The target is a tetratricopeptide repeat protein from Vibrio: MKRALSNKHQFWALHVVATSKQYIGDYDEATSVFIQSQAFATELYLSFSYQHLGKLYVEQGRLKEAESLFNTALNIRKKYDKPLLKASTLKALEGLNALREHGTRSADEP

The starting binder is a nanobody, numbered sequentially like the target: EVQLVESGGGLVQAGGSLRLSCVASGITISNSQMAWYRQPPGNERDWVATILSDTTVYADSVKGRFTVSRDNAKNTLYLQMNSLEPEDTATYYCWDQFNQIWGQGTLVTVSS

Structure prediction before any mutation:
């Protein structure tokens, strides 16, 4: 009576749990569940995990970690020639850079 | 040259402990997603643990027994393995997931 879920189903199930944890502000658990979902991901699906982890770090003000994650997601999305996914990640990076400019302007840049 | 070098493997009795180290050179691991994998003899490489920033995640088979940590000043990833069982016998590999780099592996043998 055991039924094995496909890797695709297991990835998306955990991904949805993680986004739910993120929504309620449980950032540590959300991060943990996003990482766990990666065990079931194709390389392309990893880019979804990295993008959501990036957003989660932006919400926490951890912009260096977020940039690293968005760049990693972007490299995958370029490799797989996914223009809509690539555009989504580029938009996330634009938003990140805008946040850094506000912080940099506030701290006076030499 | 970019590389990850594992050490600390060896022969240990069931119930014992070992600490594995993974020293990175040519790259900085502090902002990467780092992991430990293991390959039991004659089997596929299995995920053991992951660390991203200050968050750690473990495979069910090692939870409560293994602890991953990172010393950014030494550019080193650690795996503390306690309560070792014969099924933990494997070659253990350090993995830098963002940079896609494997270490060479260190053999852990747990005897009953």

All structures and effects described here come from computational prediction, not from measurement.

## Variant 1: T55F and F98R

The T55F/F98R form of the binder is predicted to grip the target far less tightly than the starting design. Originally, T55 in CDR2 rests on target T31 and S32, while F98 in CDR3 lies against target Y50, L69 and T72. The variant has no reliable pose, so neither the added bulk nor the new charge can be singled out.

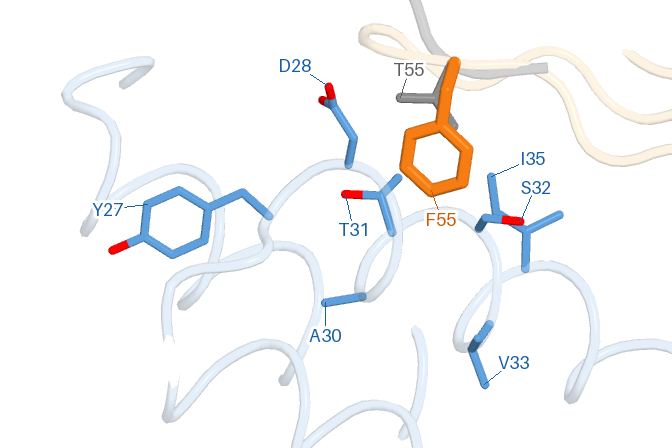
T55F overlaid on the earlier pose near target T31 and S32, with the old side chain gray, the new one orange and target residues blue. These views use one predicted model apiece and draw its polar contacts as dashes; some don't hold up in repeat predictions, and the text doesn't count them.

## Variant 2: V57L

Predicted binding under V57L is severely impaired. The binder's V57, in CDR2, sits against S32, I35 and Q36 of a target helix. With leucine the model finds no convincing placement, suggesting that a longer side chain fits poorly here.

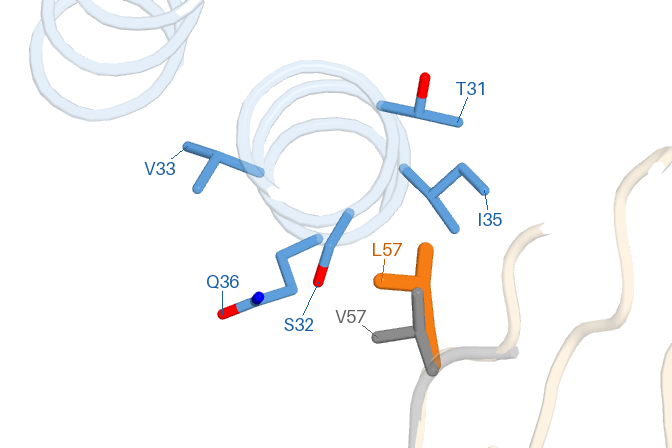
V57L overlaid on the earlier pose beside target S32, I35 and Q36.

## Variant 3: L52V and F98W

The L52V/F98W variant's computed affinity is much lower than that of the starting design. L52 in CDR2 originally touches target I35, L53 and Y57. One edit shortens this side chain while the other enlarges the ring facing target Y50, L69 and T72. No dependable pose emerges, and their effects cannot be separated.

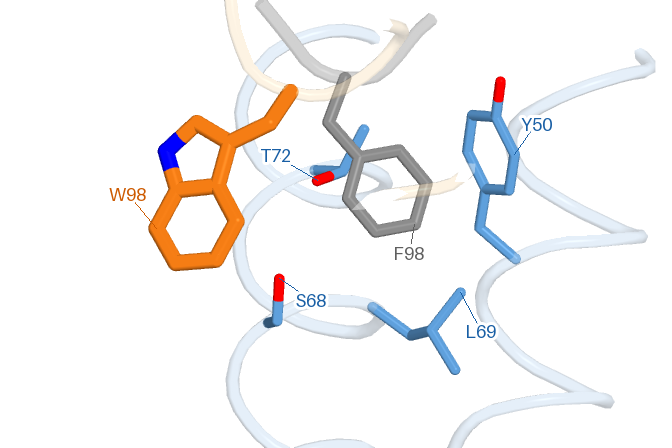
F98W overlaid on the earlier pose near target Y50, L69 and T72.

## Variant 4: L52Q

The L52Q variant's engagement with the target is expected to fade. Glutamine keeps the contact with target I35 but loses L53 and Y57. Its polar amide is probably a poor substitute for leucine on this largely nonpolar patch.

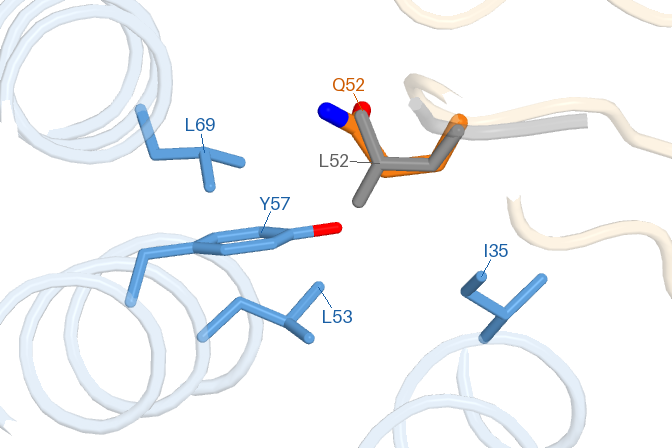
L52Q with target I35, L53 and Y57.

## Variant 5: S53F

The S53F form is predicted to hold the target more tightly. Serine, in CDR2, touches target Y57 and hydrogen-bonds to R62. Phenylalanine gives up that bond but spreads across target Y57, E65 and L69, and the extra buried surface plausibly outweighs the loss.

Nearby, binder L52 now meets target L69 in place of Y57, and binder T55 loses target S32. This variant becomes the current lead.

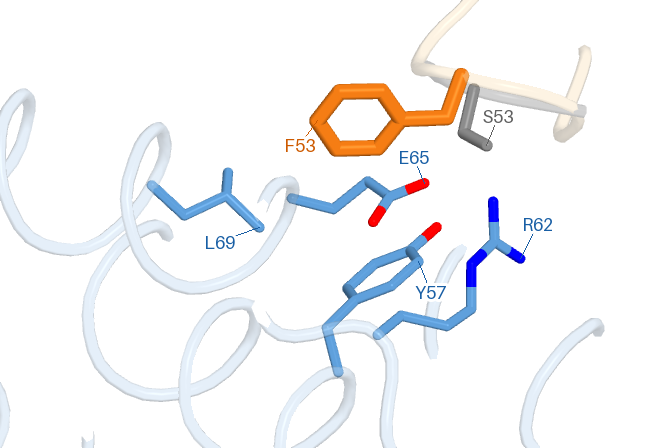
S53F among target Y57, R62, E65 and L69.

## Variant 6: L52Y

Modelled binding under L52Y is greatly impaired relative to the current lead. Leucine contacts target I35, L53 and L69. Tyrosine leaves the first two, lying instead against target Y57, E65 and L69 and hydrogen-bonding to the E65 backbone.

The ring appears to compete with binder F53, which loses target Y57 and L69, and binder D54 loses its salt bridge to target R62. New contacts from binder W47 and T55 evidently do not compensate.

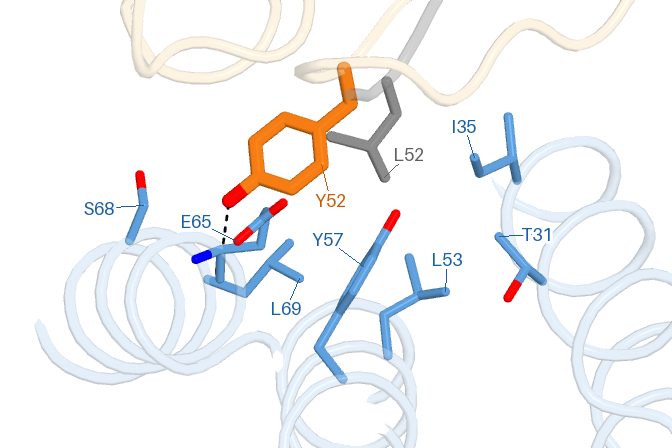
L52Y with target I35, L53, Y57, E65 and L69.

## Variant 7: L52V

With L52V alone, predicted affinity is far below that of the current lead. Valine retains target I35 but loses L53 and L69. It is as nonpolar in character as leucine, so the missing reach is the likely problem.

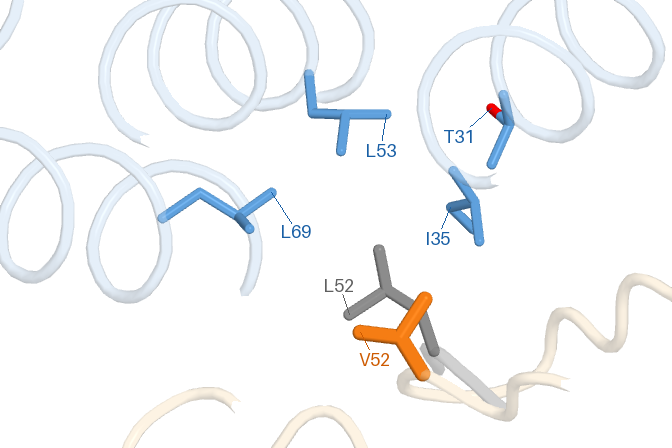
L52V near target I35, L53 and L69.

## Variant 8: F98G

The F98G variant's modelled engagement with the target weakens. Removing the ring forfeits the packing against target Y50, L69 and T72, and glycine makes no lasting contact. Binder Q33, in CDR1, gains a hydrogen bond to target Y50, apparently too little to make up the difference.

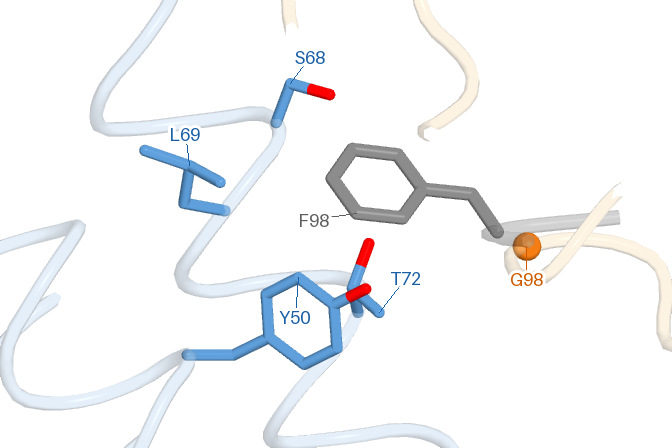
F98G opposite target Y50, L69 and T72.

## Variant 9: F53I

The F53I form is expected to grip the target much less tightly. The contacts of phenylalanine with target Y57, E65 and L69 give way to an uncertain pose. Isoleucine, shorter and branched near the backbone, may be unable to cover the same surface as a flat ring.

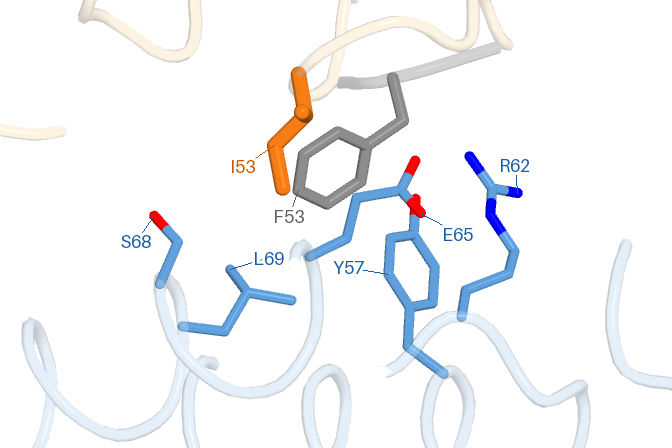
F53I near target Y57, E65 and L69.

## Variant 10: L52D

Under L52D, computed binding is impaired. Aspartate keeps target I35 and hydrogen-bonds to Y57, but loses L53 and L69. Elsewhere, binder W47 picks up target Q36 and A39, and binder Q97 picks up target L46.

These gains may explain why a charged residue costs less here than valine does. Even so, every replacement so far at binder position 52 loses target L53 and fares worse than leucine.

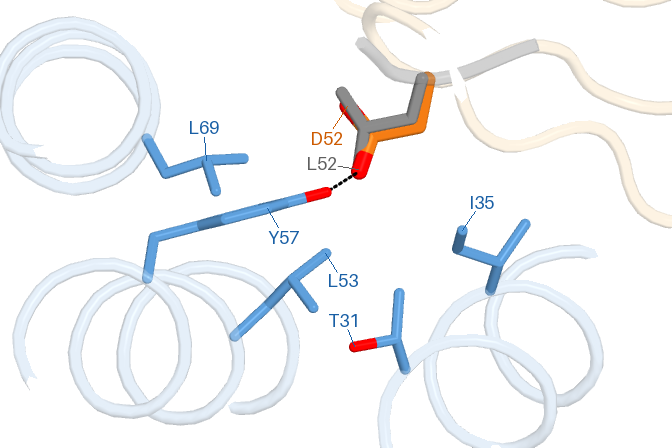
L52D with target I35, L53, Y57 and L69.

## Variant 11: F98L

The F98L variant's predicted affinity is far lower than the current lead's. Leucine keeps no stable hold on target Y50, L69 or T72. Its neighbor Q97 also loses hydrogen bonds to target Q38 and Y50, merely resting against the latter, and binder V57 loses target Q36.

Binder Q33 gains a bond to target Y50, and binder W47 touches target Q36. The disruption at Q97 may be why leucine fares worse than glycine.

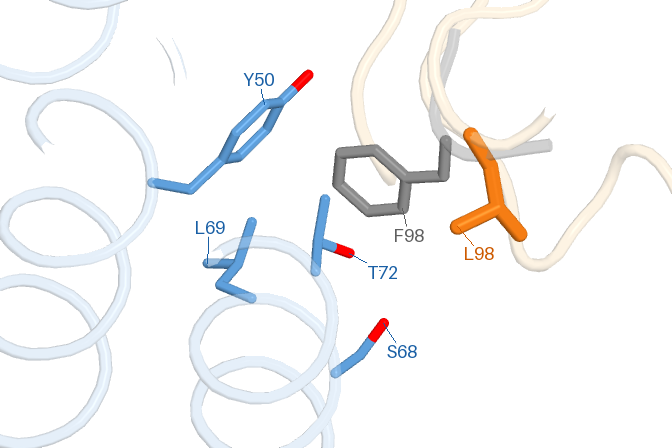
F98L facing target Y50, L69 and T72.

## Variant 12: F53L

Engagement with the target is predicted to fall sharply with F53L. The new leucine still touches target Y57 and E65 but misses L69, as binder L52 now does too. Binder T55 regains target S32, yet losing both contacts with L69 seems to matter more.

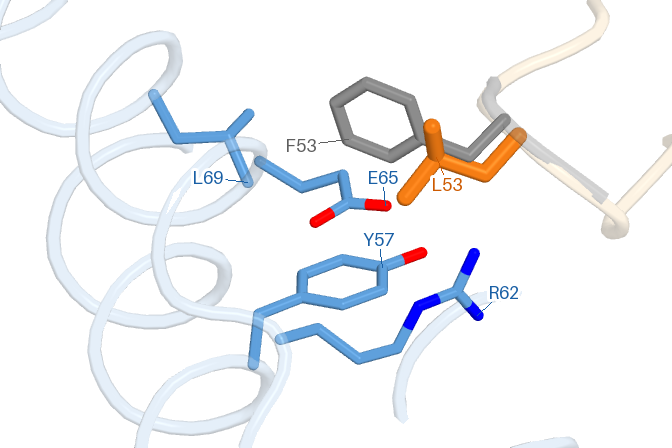
F53L beside target Y57, E65 and L69.

## Variant 13: Q33R and V57G

The Q33R/V57G form grips the target far more weakly in the model. In the current lead, binder Q33 hydrogen-bonds to target Q38, and binder V57 covers target S32, I35 and Q36. The edits put a long cation at one site and remove the side chain at the other. No credible pose results, and either edit could be responsible.

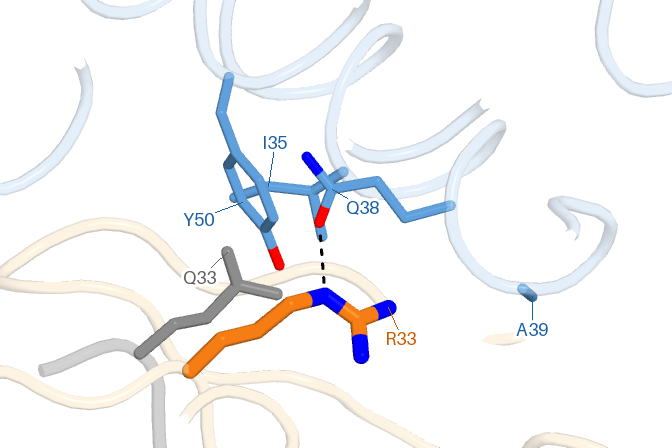
Q33R overlaid near target Q38 and Y50.

## Variant 14: T55V and F98M

Predicted binding under T55V and F98M is improved. Binder T55 touches only target T31, whereas valine, with a methyl in place of the hydroxyl, contacts D28, T31 and S32. Methionine keeps target Y50 and T72 but lets go of L69, and binder Q33 adds a hydrogen bond to Y50.

Valine may pack more fully, and flexible methionine may settle where leucine does not, but neither edit is tested alone. Both are carried forward in the new current lead.

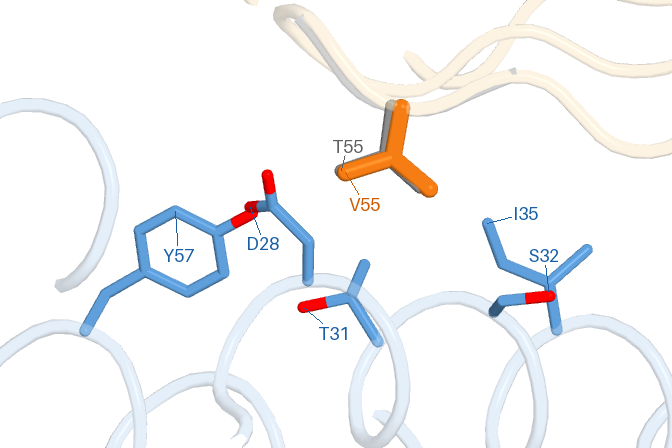
T55V against target D28, T31 and S32.

## Variant 15: Q33Y

The Q33Y variant's expected affinity is much lower than the current lead's. Binder Q33 hydrogen-bonds to both target Q38 and Y50, and with tyrosine no trustworthy pose is found. A rigid ring probably cannot fit where the slender amide bridges these partners.

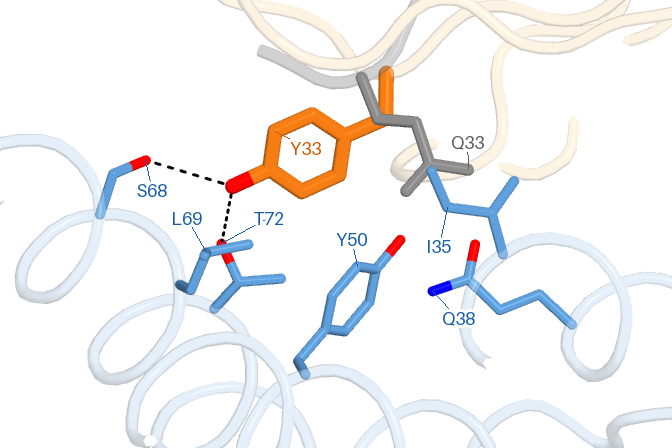
Q33Y near target Q38 and Y50.

## Variant 16: F53L

Made on the lead carrying V55 and M98, F53L again sharply reduces modelled engagement. Leucine retains target Y57 and E65 and misses L69, and this time the backbone of binder N31 loses its hydrogen bond to target S68. The recurring loss of L69 suggests that the ring's reach matters.

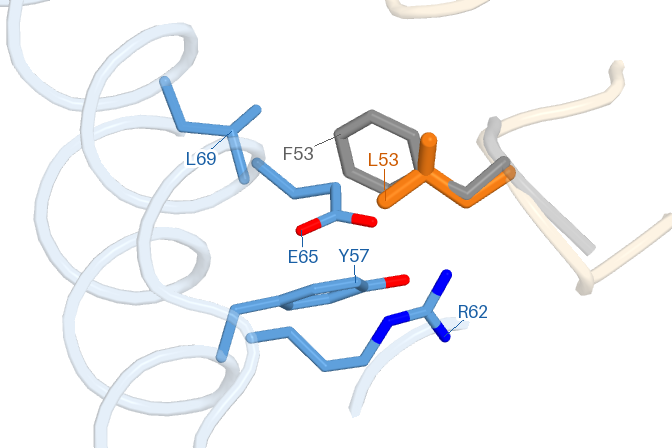
F53L with target Y57, E65 and L69.

## What the target wants

The best design overall is variant 14, which carries S53F, T55V and F98M, has a confidently modelled interface and is predicted to bind better than the start: EVQLVESGGGLVQAGGSLRLSCVASGITISNSQMAWYRQPPGNERDWVATILFDVTVYADSVKGRFTVSRDNAKNTLYLQMNSLEPEDTATYYCWDQMNQIWGQGTLVTVSS

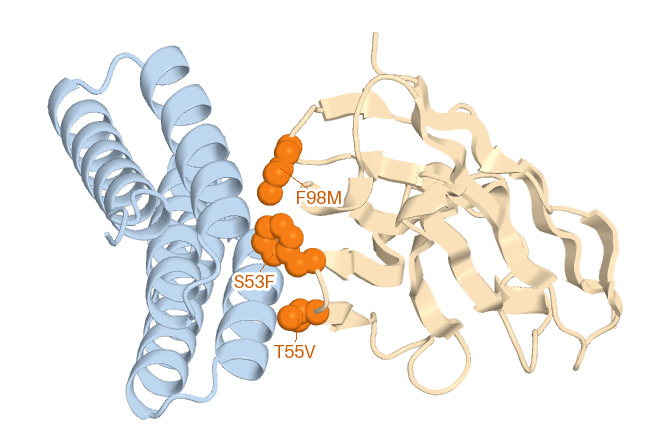
The whole final complex, with the target pale blue, the binder pale orange and the side chains that differ from the start as orange spheres.

The predictions favor closely fitted nonpolar side chains in CDR2. Binder position 53 does best with phenylalanine spanning target Y57, E65 and L69, and position 52 with leucine, which finally rests on target I35 and L69. Compact valines suit positions 55 and 57, along the target helix from D28 to Q36, where binder T50 also touches I35. Position 98 in CDR3 needs a side chain that stays against target Y50 and T72, as phenylalanine and methionine do.

Polar contacts complete the favored interface. Binder Q33 and Q97 each hydrogen-bond to target Q38 and Y50, and the binder N31 backbone bonds to target S68. Binder D54 pairs with target R62, though it also lies near the like charge of target D28.

The predictions disfavor shorter, polar or aromatic replacements at binder position 52, isoleucine or leucine at 53, leucine at 57, tyrosine at 33, and glycine or leucine at 98. Even swaps between similar hydrophobic residues can be very costly, so shape appears to count as much as chemical class.